Fitting a two-helix minibinder to a glycosyltransferase-like domain

A protein surface that mixes hydrophobic side chains, exposed backbone and charges of both signs poses an awkward chemical problem. A binder has to cover the greasy parts while offering a partner to each polar group it cuts off from water. Here that surface belongs to a glycosyltransferase subfamily 4-like N-terminal domain-containing protein from a Gammaproteobacteria bacterium, and the binder is a 68-residue miniprotein. Structures and binding outcomes alike come from computer prediction, not from the lab.

The target sequence: MVRIGHINLDRSINGIGEHFIKLIECLDRQGIHQHVIVANASLARRVSIYENVLVGPVTKTTVMSYCLMPDVDVVHVHDTKSYQAGLILRLTRSIPYVLTHRATAAPARNPIARSIITRSAGVICPTNDAANALISAGFTVPVDVVSDMTFAANAGDMNKNHIAAEHRRIYRRAVDTRRIPALLL

The starting binder: SDDDDEERRRRLRELKARVFGASEVVQAAYERLVRSGSFGSPRAFAAFLRALREFERLYARAERVLRQ

This is the structural model for those sequences.
């Protein structure tokens, strides 16, 4: 069973938080084991009710978010504050990460910001405009357009199941990028 | 068996409630540590470490049950 780590350091619950909760709920119904670190205590409480979800202590800092991450197969970083945690987990624990990119403006050009994206196992964009911002900036990592659960068009269970299935596909692809040294095969 | 799955789910629900409560204790202890200044008091730091150790113990138990 794939173990997914989620980091969401956004302090508000609005649309991003509601998408996050609905995604976790859908993945939980499919038996997916999920480990959650968030900055918002109400968000932590809301996802703590799901059977296969374990929630860590609430933290608002990037350092604590990666220090408190348990052993997982893939990390999904849901907001720009958590991007560095994904990179650090990749570099220090060889855990692949997937990031959600919502911005439609050109991404930052500095080498660290670019490395966060290029070293990821993939990017999820809720809109074509966000995906186009990355493609226009020359990134060649996998980019998938997957709508947020909260978009009006996605109110039905069939659409939510599809969004969750797309996340599972993307997570599986990320897990498959984890190398196994040939001497251990 | 279905009976073993029901017992596992019951144990998991109980452990998860304890894990979440312990996480709130960690959060409260951390906030008190931060409020006590750049070092925090030794007493506040010790309380934070005790809370963190208890949380980690419960989390490990819950994770073991989850993986069964």
């Amino acid at each position: 069973m794939v173990r997914i780590g989620h980091i969401n350091l956004d302090r508000s619950i609005n649309g991003i938080g509601e998408h996050f909760i609905k995604l976790i709920e859908c993945l939980d119904r499919q038996g997916i084991h999920q480990h959650v670190i968030v900055a918002n205590a109400s968000l932590a409480r809301r996802v703590s009710i799901y059977e296969n979800v374990l929630v860590g202590p609430v933290t608002k800092t990037t350092v604590m978010s990666y220090c408190l991450m348990p052993d997982v197969d893939v990390v999904h970083v849901h907001d720009t504050k958590s991007y560095q945690a994904g990179l650090i987990l990749r570099l220090t624990r060889s855990i692949p990460y997937v990031l959600t990119h919502r911005a439609t403006a050109a991404p930052a050009r500095n080498p660290i910001a670019r490395s966060i994206i290029t070293r990821s196992a993939g990017v999820i964009c809720p809109t074509n405009d966000a995906a186009n911002a990355l493609i226009s900036a020359g990134f060649t990592v996998p980019v998938d357009v997957v709508s947020d659960m909260t978009f009006a068009a996605n109110a039905g269970d069939m659409n939510k199941n599809h969004i969750a299935a797309e996340h599972r596909r993307i997570y599986r692809r990320a897990v498959d990028t984890r190398r196994i040294p040939a001497l251990l095969l | 068996s279905d009976d073993d799955d029901e017992e596992r789910r019951r144990r998991l629900r109980e452990l998860k409630a304890r894990v979440f409560g312990a996480s709130e204790v960690v959060q409260a202890a951390y906030e008190r540590l931060v409020r006590s200044g750049s070092f925090g008091s030794p007493r506040a730091f010790a309380a934070f470490l005790r809370a963190l150790r208890e949380f980690e113990r419960l989390y490990a138990r819950a994770e073991r049950v989850l993986r069964q």

The binder's first helix meets the target's helical residues A44, R45 and S48, the loop around E51, and P57 and V58 in another loop. Its second helix lies against the target's strand residues L54 and H35, close to R3, and also reaches M64. Each variant is made from the best design so far, called the baseline, and compared with it.

Should F20→Y/L66→R be made, recognition of the target is predicted to deteriorate sharply. In the baseline, binder F20 rests against target A44, R45 and S48, while binder L66 covers H33, N52 and L54. The variant cannot be placed reliably on the target. Both changes add polarity to hydrophobic contacts, so either could be responsible, and neither is kept.

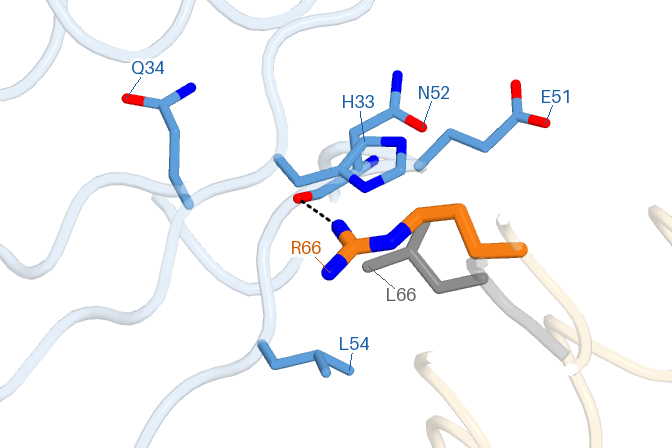
L66→R, with the old side chain in gray, the new one in orange, and target residues including H33, N52 and L54 in blue. Here and below, any dashes link polar atoms that lie close in one sampled model; only those that persist from model to model count as bonds in the text.

The E63→D variant seems, by prediction, to bind more strongly than the baseline. Binder E63 lies against target H35, whereas the shorter aspartate forms a salt bridge with R3 and touches L54. Binder R67 also gains contact with R3. The same charge is probably better positioned on a shorter side chain, and D63 joins the baseline.

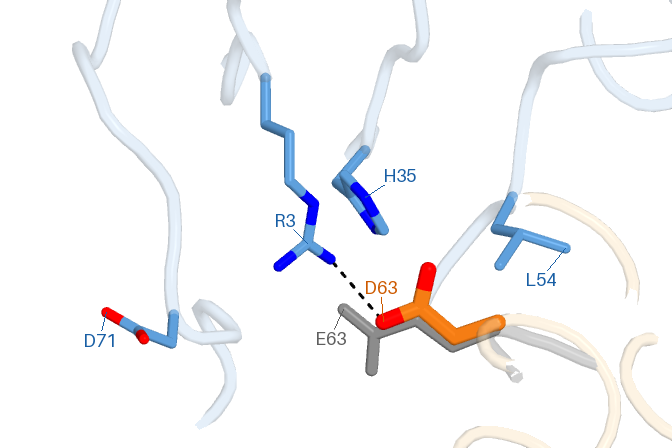
E63→D near target R3, H35, L54 and D71.

Under A62→Q, the computed affinity moves steeply downward. The binder's alanine sits against target L54, and with glutamine no dependable binding arrangement emerges. There may be room here for little more than a methyl group, and A62 stays.

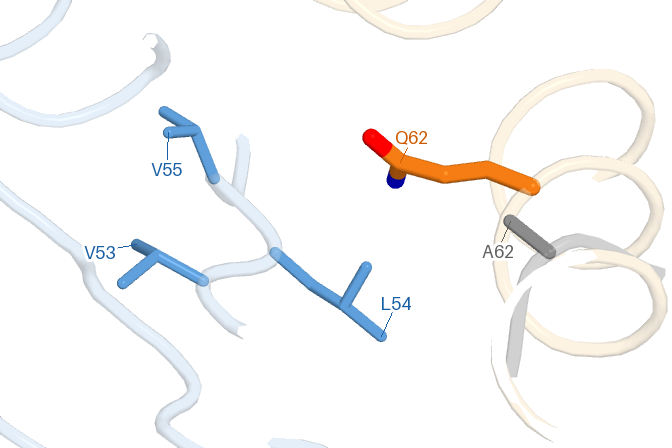
A62→Q beside target V53, L54 and V55.

Relative to the baseline, Y30→F makes the modelled interaction neither noticeably stronger nor weaker. Either ring, projecting from the binder's first helix, contacts target M64, which suggests that the hydroxyl adds little. The baseline keeps its tyrosine.

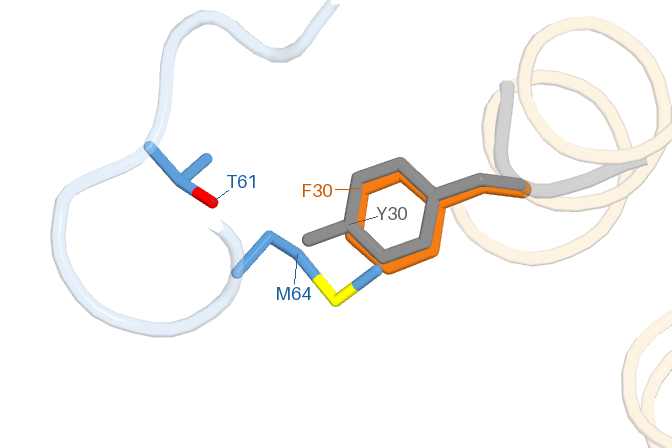
Y30→F with target T61 and M64.

Predicted binding, given Y30→F/R35→K, stays about level. The phenylalanine again meets target M64, and neither arginine nor lysine at binder position 35 makes lasting contact with the target. Exchanging positive residues outside the interface appears to matter little, and the pair is not carried forward.

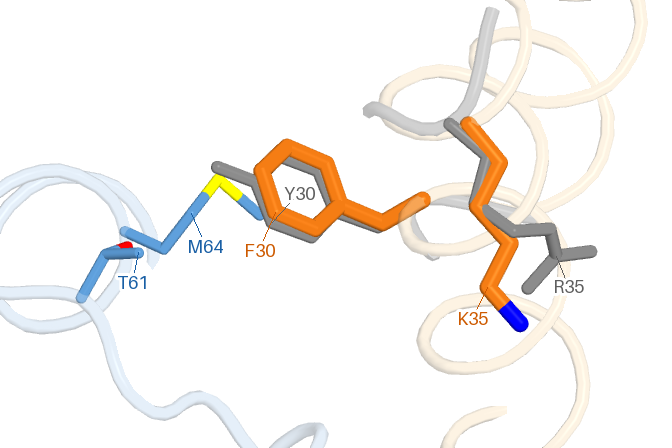
Y30→F/R35→K, shown with target T61 and M64.

If L52→V/F55→W is introduced into the second helix, recognition is expected to deteriorate. Binder position 52 only grazes target L68 with either side chain. Tryptophan retains the contacts of F55 with target G56 and P57 and adds L68, but binder D63 loses touch with L54. The larger ring may shift the helix, although the valine, a poorer helix former, could also contribute. The baseline stands.

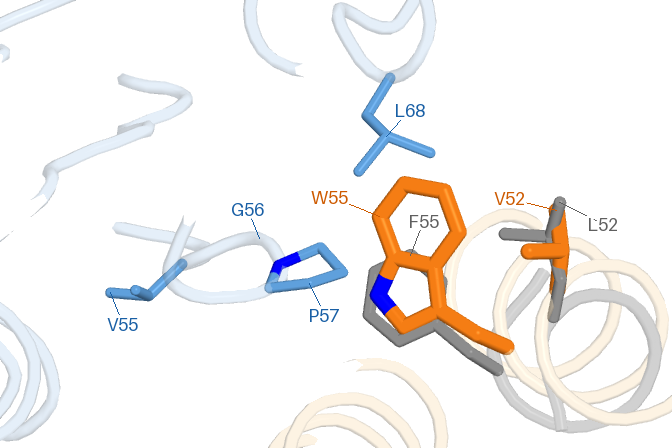
L52→V/F55→W near target V55, G56, P57 and L68.

The D63→N variant appears in the modelling to bind far less strongly than the baseline. Asparagine is nearly the size of aspartate but uncharged. The salt bridge to target R3 disappears, leaving only glancing contact with H35 and L54. Taken with the glutamate result, this suggests that the position needs both a negative charge and a short reach. D63 remains.

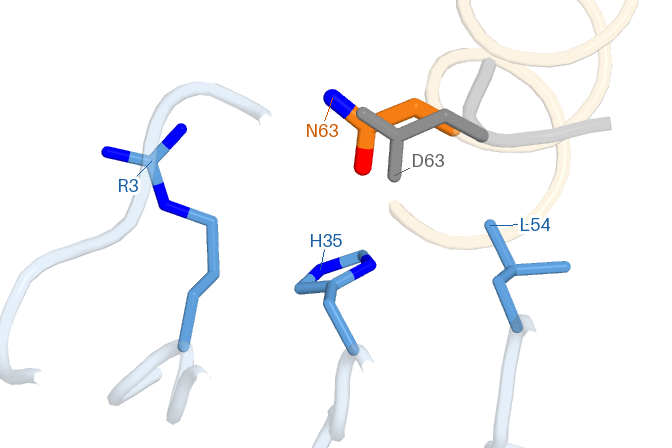
D63→N beside target R3, H35 and L54.

With K16→T, predicted affinity falls a long way. From the first helix, binder K16 donates hydrogen bonds to the backbone of target S48, Y50, E51 and V53 and lies along L54. The threonine variant has no trustworthy bound structure. Backbone carbonyls gathered near a helix end suit lysine's positive tip, and threonine is presumably too short, as well as neutral, to replace it. The lysine is retained.

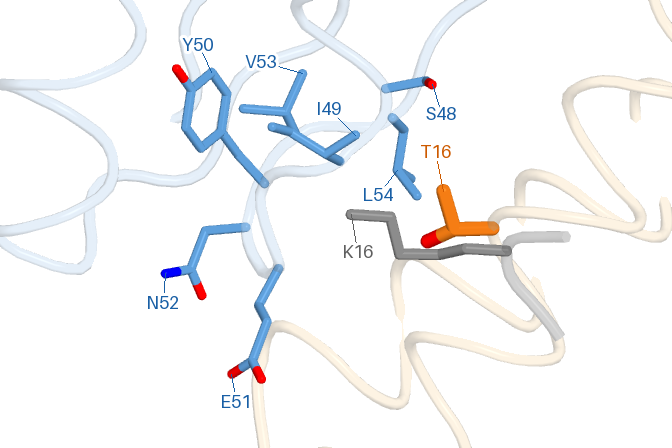
K16→T and the target stretch from S48 to L54.

Compared with the baseline, F20→Y/D63→E makes the computed interaction much weaker. Binder Y20 still meets target R45 and S48 but no longer A44. Glutamate at position 63 touches L54 without the salt bridge to R3, and binder R67 loses its R3 contact too. Undoing the earlier gain probably explains part of the loss, though the tyrosine's share cannot be separated. Both changes are dropped.

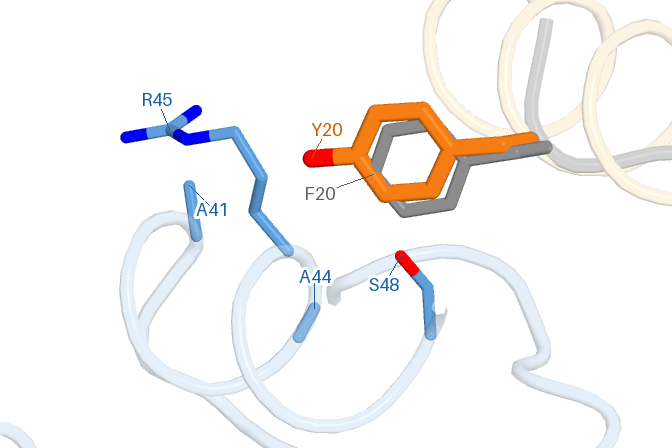
F20→Y against target A41, A44, R45 and S48.

Modelled binding, given R8→A/V26→E, drops heavily. In the baseline, binder R8 forms a salt bridge with target E51, and V26 sits against P57. The variant's position on the target is uncertain. Removing a charge pair could hurt, as could pressing a carboxylate against a nonpolar proline ring, and the baseline is unchanged.

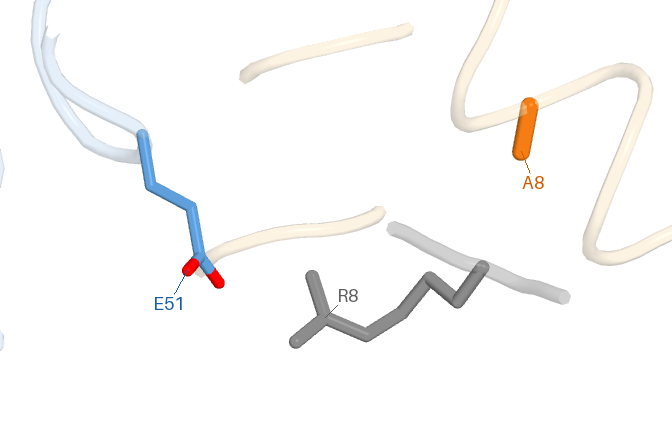
R8→A near target E51, with the variant laid onto the earlier design's pose.

Should R9→Q/E24→P be made, recognition is predicted to continue essentially unaltered. Binder Q9 stays against target E51, with a hydrogen bond replacing the salt bridge. Proline gives up the salt bridge from binder E24 to target R45, while binder S23 gains a hydrogen bond to the backbone of V58. The gains and losses may offset each other, and the pair is not adopted.

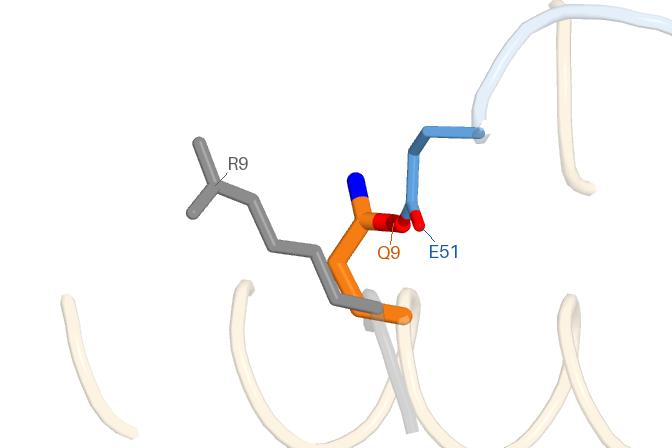
R9→Q next to target E51.

It seems from the prediction that the R9→W/L66→N variant binds much less strongly than the baseline. No reliable complex is available to show why. Tryptophan cannot reproduce the charge pairing of binder R9 with target E51, and asparagine offers a smaller, more polar surface to H33, N52 and L54. Either could account for the result, and neither is kept.

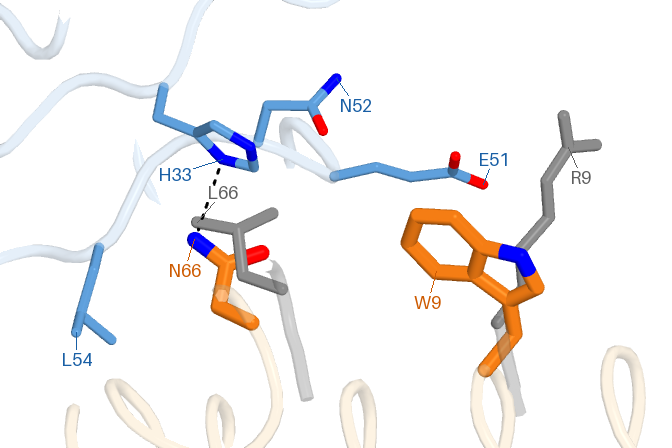
R9→W/L66→N with target H33, E51, N52 and L54.

Under K16→R/A62→E, expected affinity moves far downward, and the binder finds no convincing placement. Arginine preserves the charge, but its broad, flat tip may not fit the target backbone that surrounds the lysine. Glutamate, like glutamine earlier, puts a longer polar group beside target L54 and might be enough by itself to explain the loss. K16 and A62 both stay.

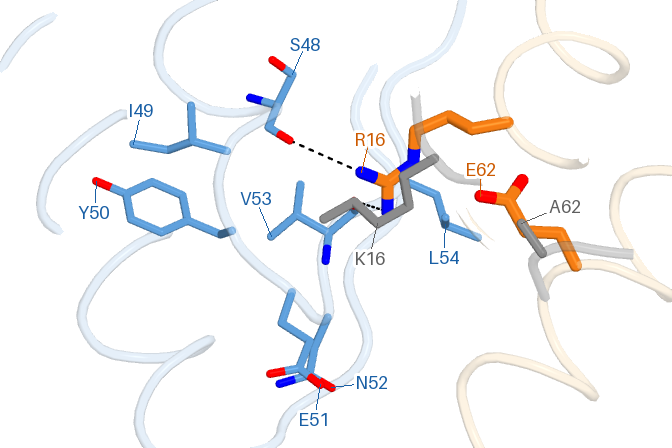
K16→R/A62→E along target residues S48 to L54.

Relative to the baseline, F20→Y/Q27→L makes the predicted interaction weaker. Leucine touches target V58 just as the binder's glutamine does, while Y20 again keeps R45 and S48 but loses A44. Every variant with this tyrosine has fared poorly, so its hydroxyl may be unwelcome against the target helix, but a second change always clouds the comparison. The pair is set aside.

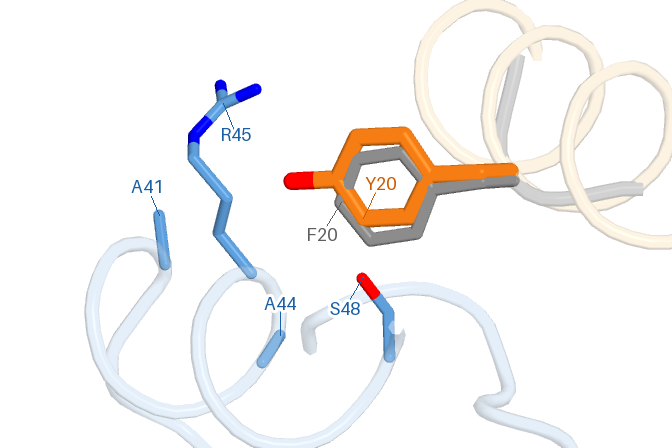
F20→Y beside target A41, A44, R45 and S48.

Computed binding, given E24→K, drops. Binder E24 pairs with target R45, whereas lysine makes no persistent contact. The earlier variant with proline here also lacks that salt bridge yet holds level, so the cost may come from bringing a positive charge near R45, or from having no compensating contact. E24 is retained.

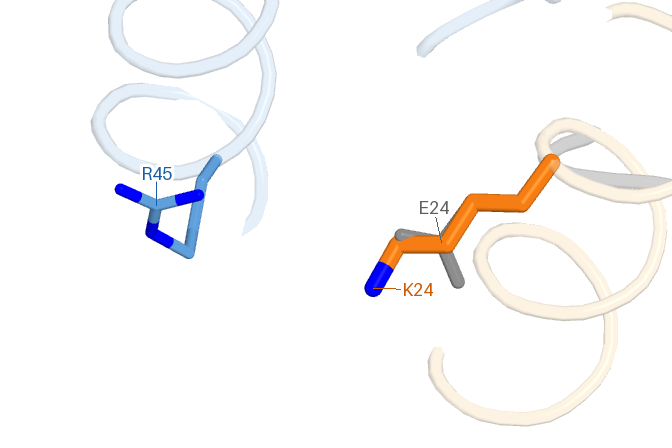
E24→K near target R45.

If Y59→F is made, predicted recognition deteriorates severely. Binder Y59, on the second helix, nestles among target H35, L54 and P70 and forms a hydrogen bond with H35. Phenylalanine lacks only the hydroxyl, yet the bound arrangement becomes uncertain. That points to an important hydrogen bond, in contrast to position 30, where the same change makes little difference. Y59 stays.

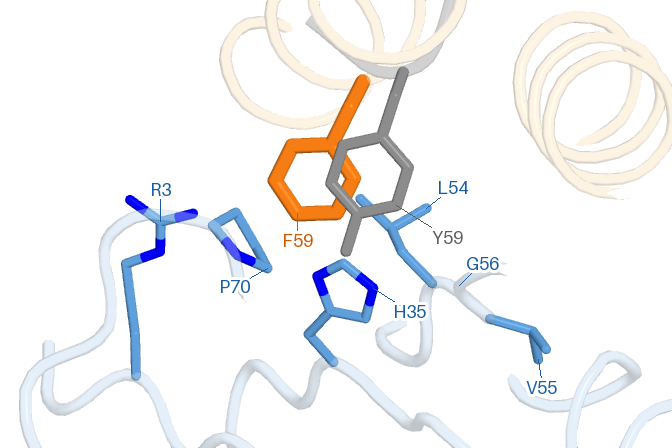
Y59→F among target residues including H35, L54 and P70.

The L66→M variant appears, as modelled, to bind more strongly than the baseline. Methionine near the end of the second helix touches the same target residues as leucine, H33, N52 and L54, so the contacts alone do not explain the gain. Its flexible, unbranched chain may follow the surface more closely. M66 joins D63 in the baseline.

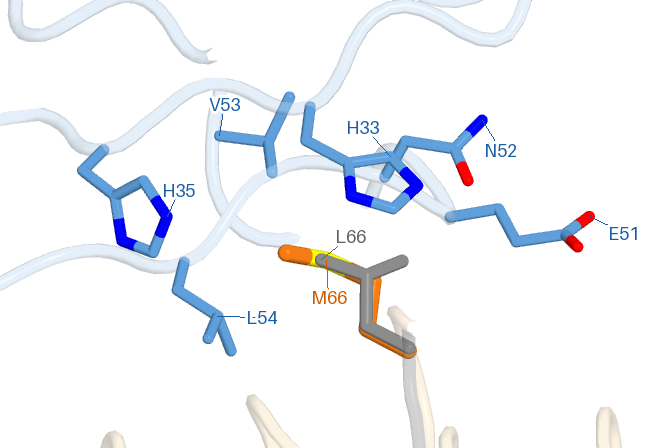
L66→M beside target residues including H33, N52 and L54.

Under S23→N/Q27→E, predicted affinity moves upward. In the baseline, binder S23 touches target P57 and Q27 touches V58. N23 now lies against G56 and P57 and hydrogen-bonds to the backbone of V55 and G56, while E27 contacts P57 and V58 and hydrogen-bonds to the V58 backbone. Satisfying this exposed backbone plausibly accounts for the gain, although neither change can take the credit alone. Both are carried forward.

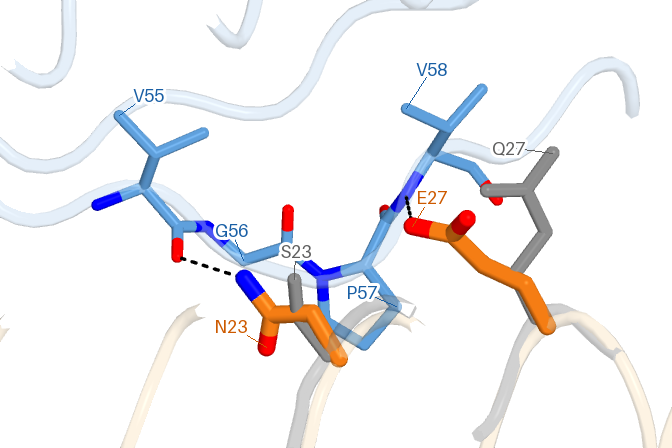
S23→N/Q27→E along target V55, G56, P57 and V58.

The best design overall carries S23→N/Q27→E/E63→D/L66→M. Its interface is modelled with confidence, and it is predicted to bind far better than the starting binder.

The final sequence: SDDDDEERRRRLRELKARVFGANEVVEAAYERLVRSGSFGSPRAFAAFLRALREFERLYARADRVMRQ

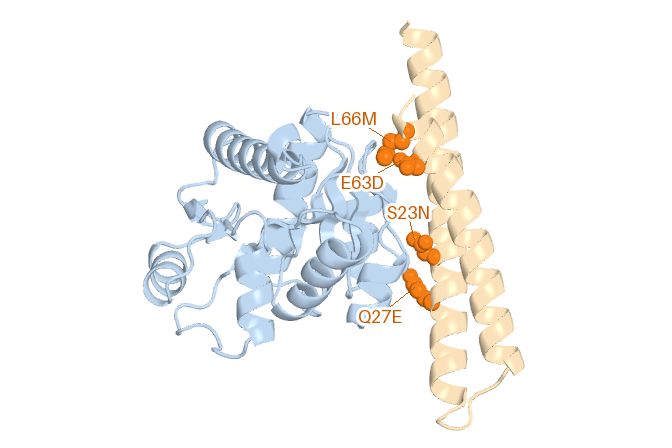
The whole final complex, with the target in pale blue, the binder in pale orange and the side chains that differ from the start as orange spheres.

The predictions favor a binder that surrounds target L54 and supplies hydrogen bonds to the backbone on either side of it. On the first helix, that means lysine at position 16 for the backbone around target S48 to V53, and asparagine at 23 together with glutamate at 27 for V55 to V58. Nonpolar contacts accompany these, with binder F20 against the target helix, V26 and F55 against P57, and Y30 and F48 against M64. Position 30 accepts phenylalanine about equally well. Binder R8 and R9 pair with target E51, although glutamine at 9 is tolerated in the one combination tried.

On the second helix, the predictions favor tyrosine at 59 for its hydrogen bond to target H35, a small alanine at 62, aspartate at 63 and a flexible hydrophobic methionine at 66. The salt bridges from binder D63 to target R3 and from E24 to R45 are not evident in the final model, so neither should be treated as a fixed anchor.

The clearest things to avoid, by these predictions, are a short neutral residue at binder position 16, a positive charge at 24, loss of the hydroxyl at 59, a long polar side chain at 62 and loss of the charge at 63. Tyrosine at 20, a charge at 26, tryptophan at 55 and polar residues at 66 also look unfavorable, though that evidence comes only from paired changes.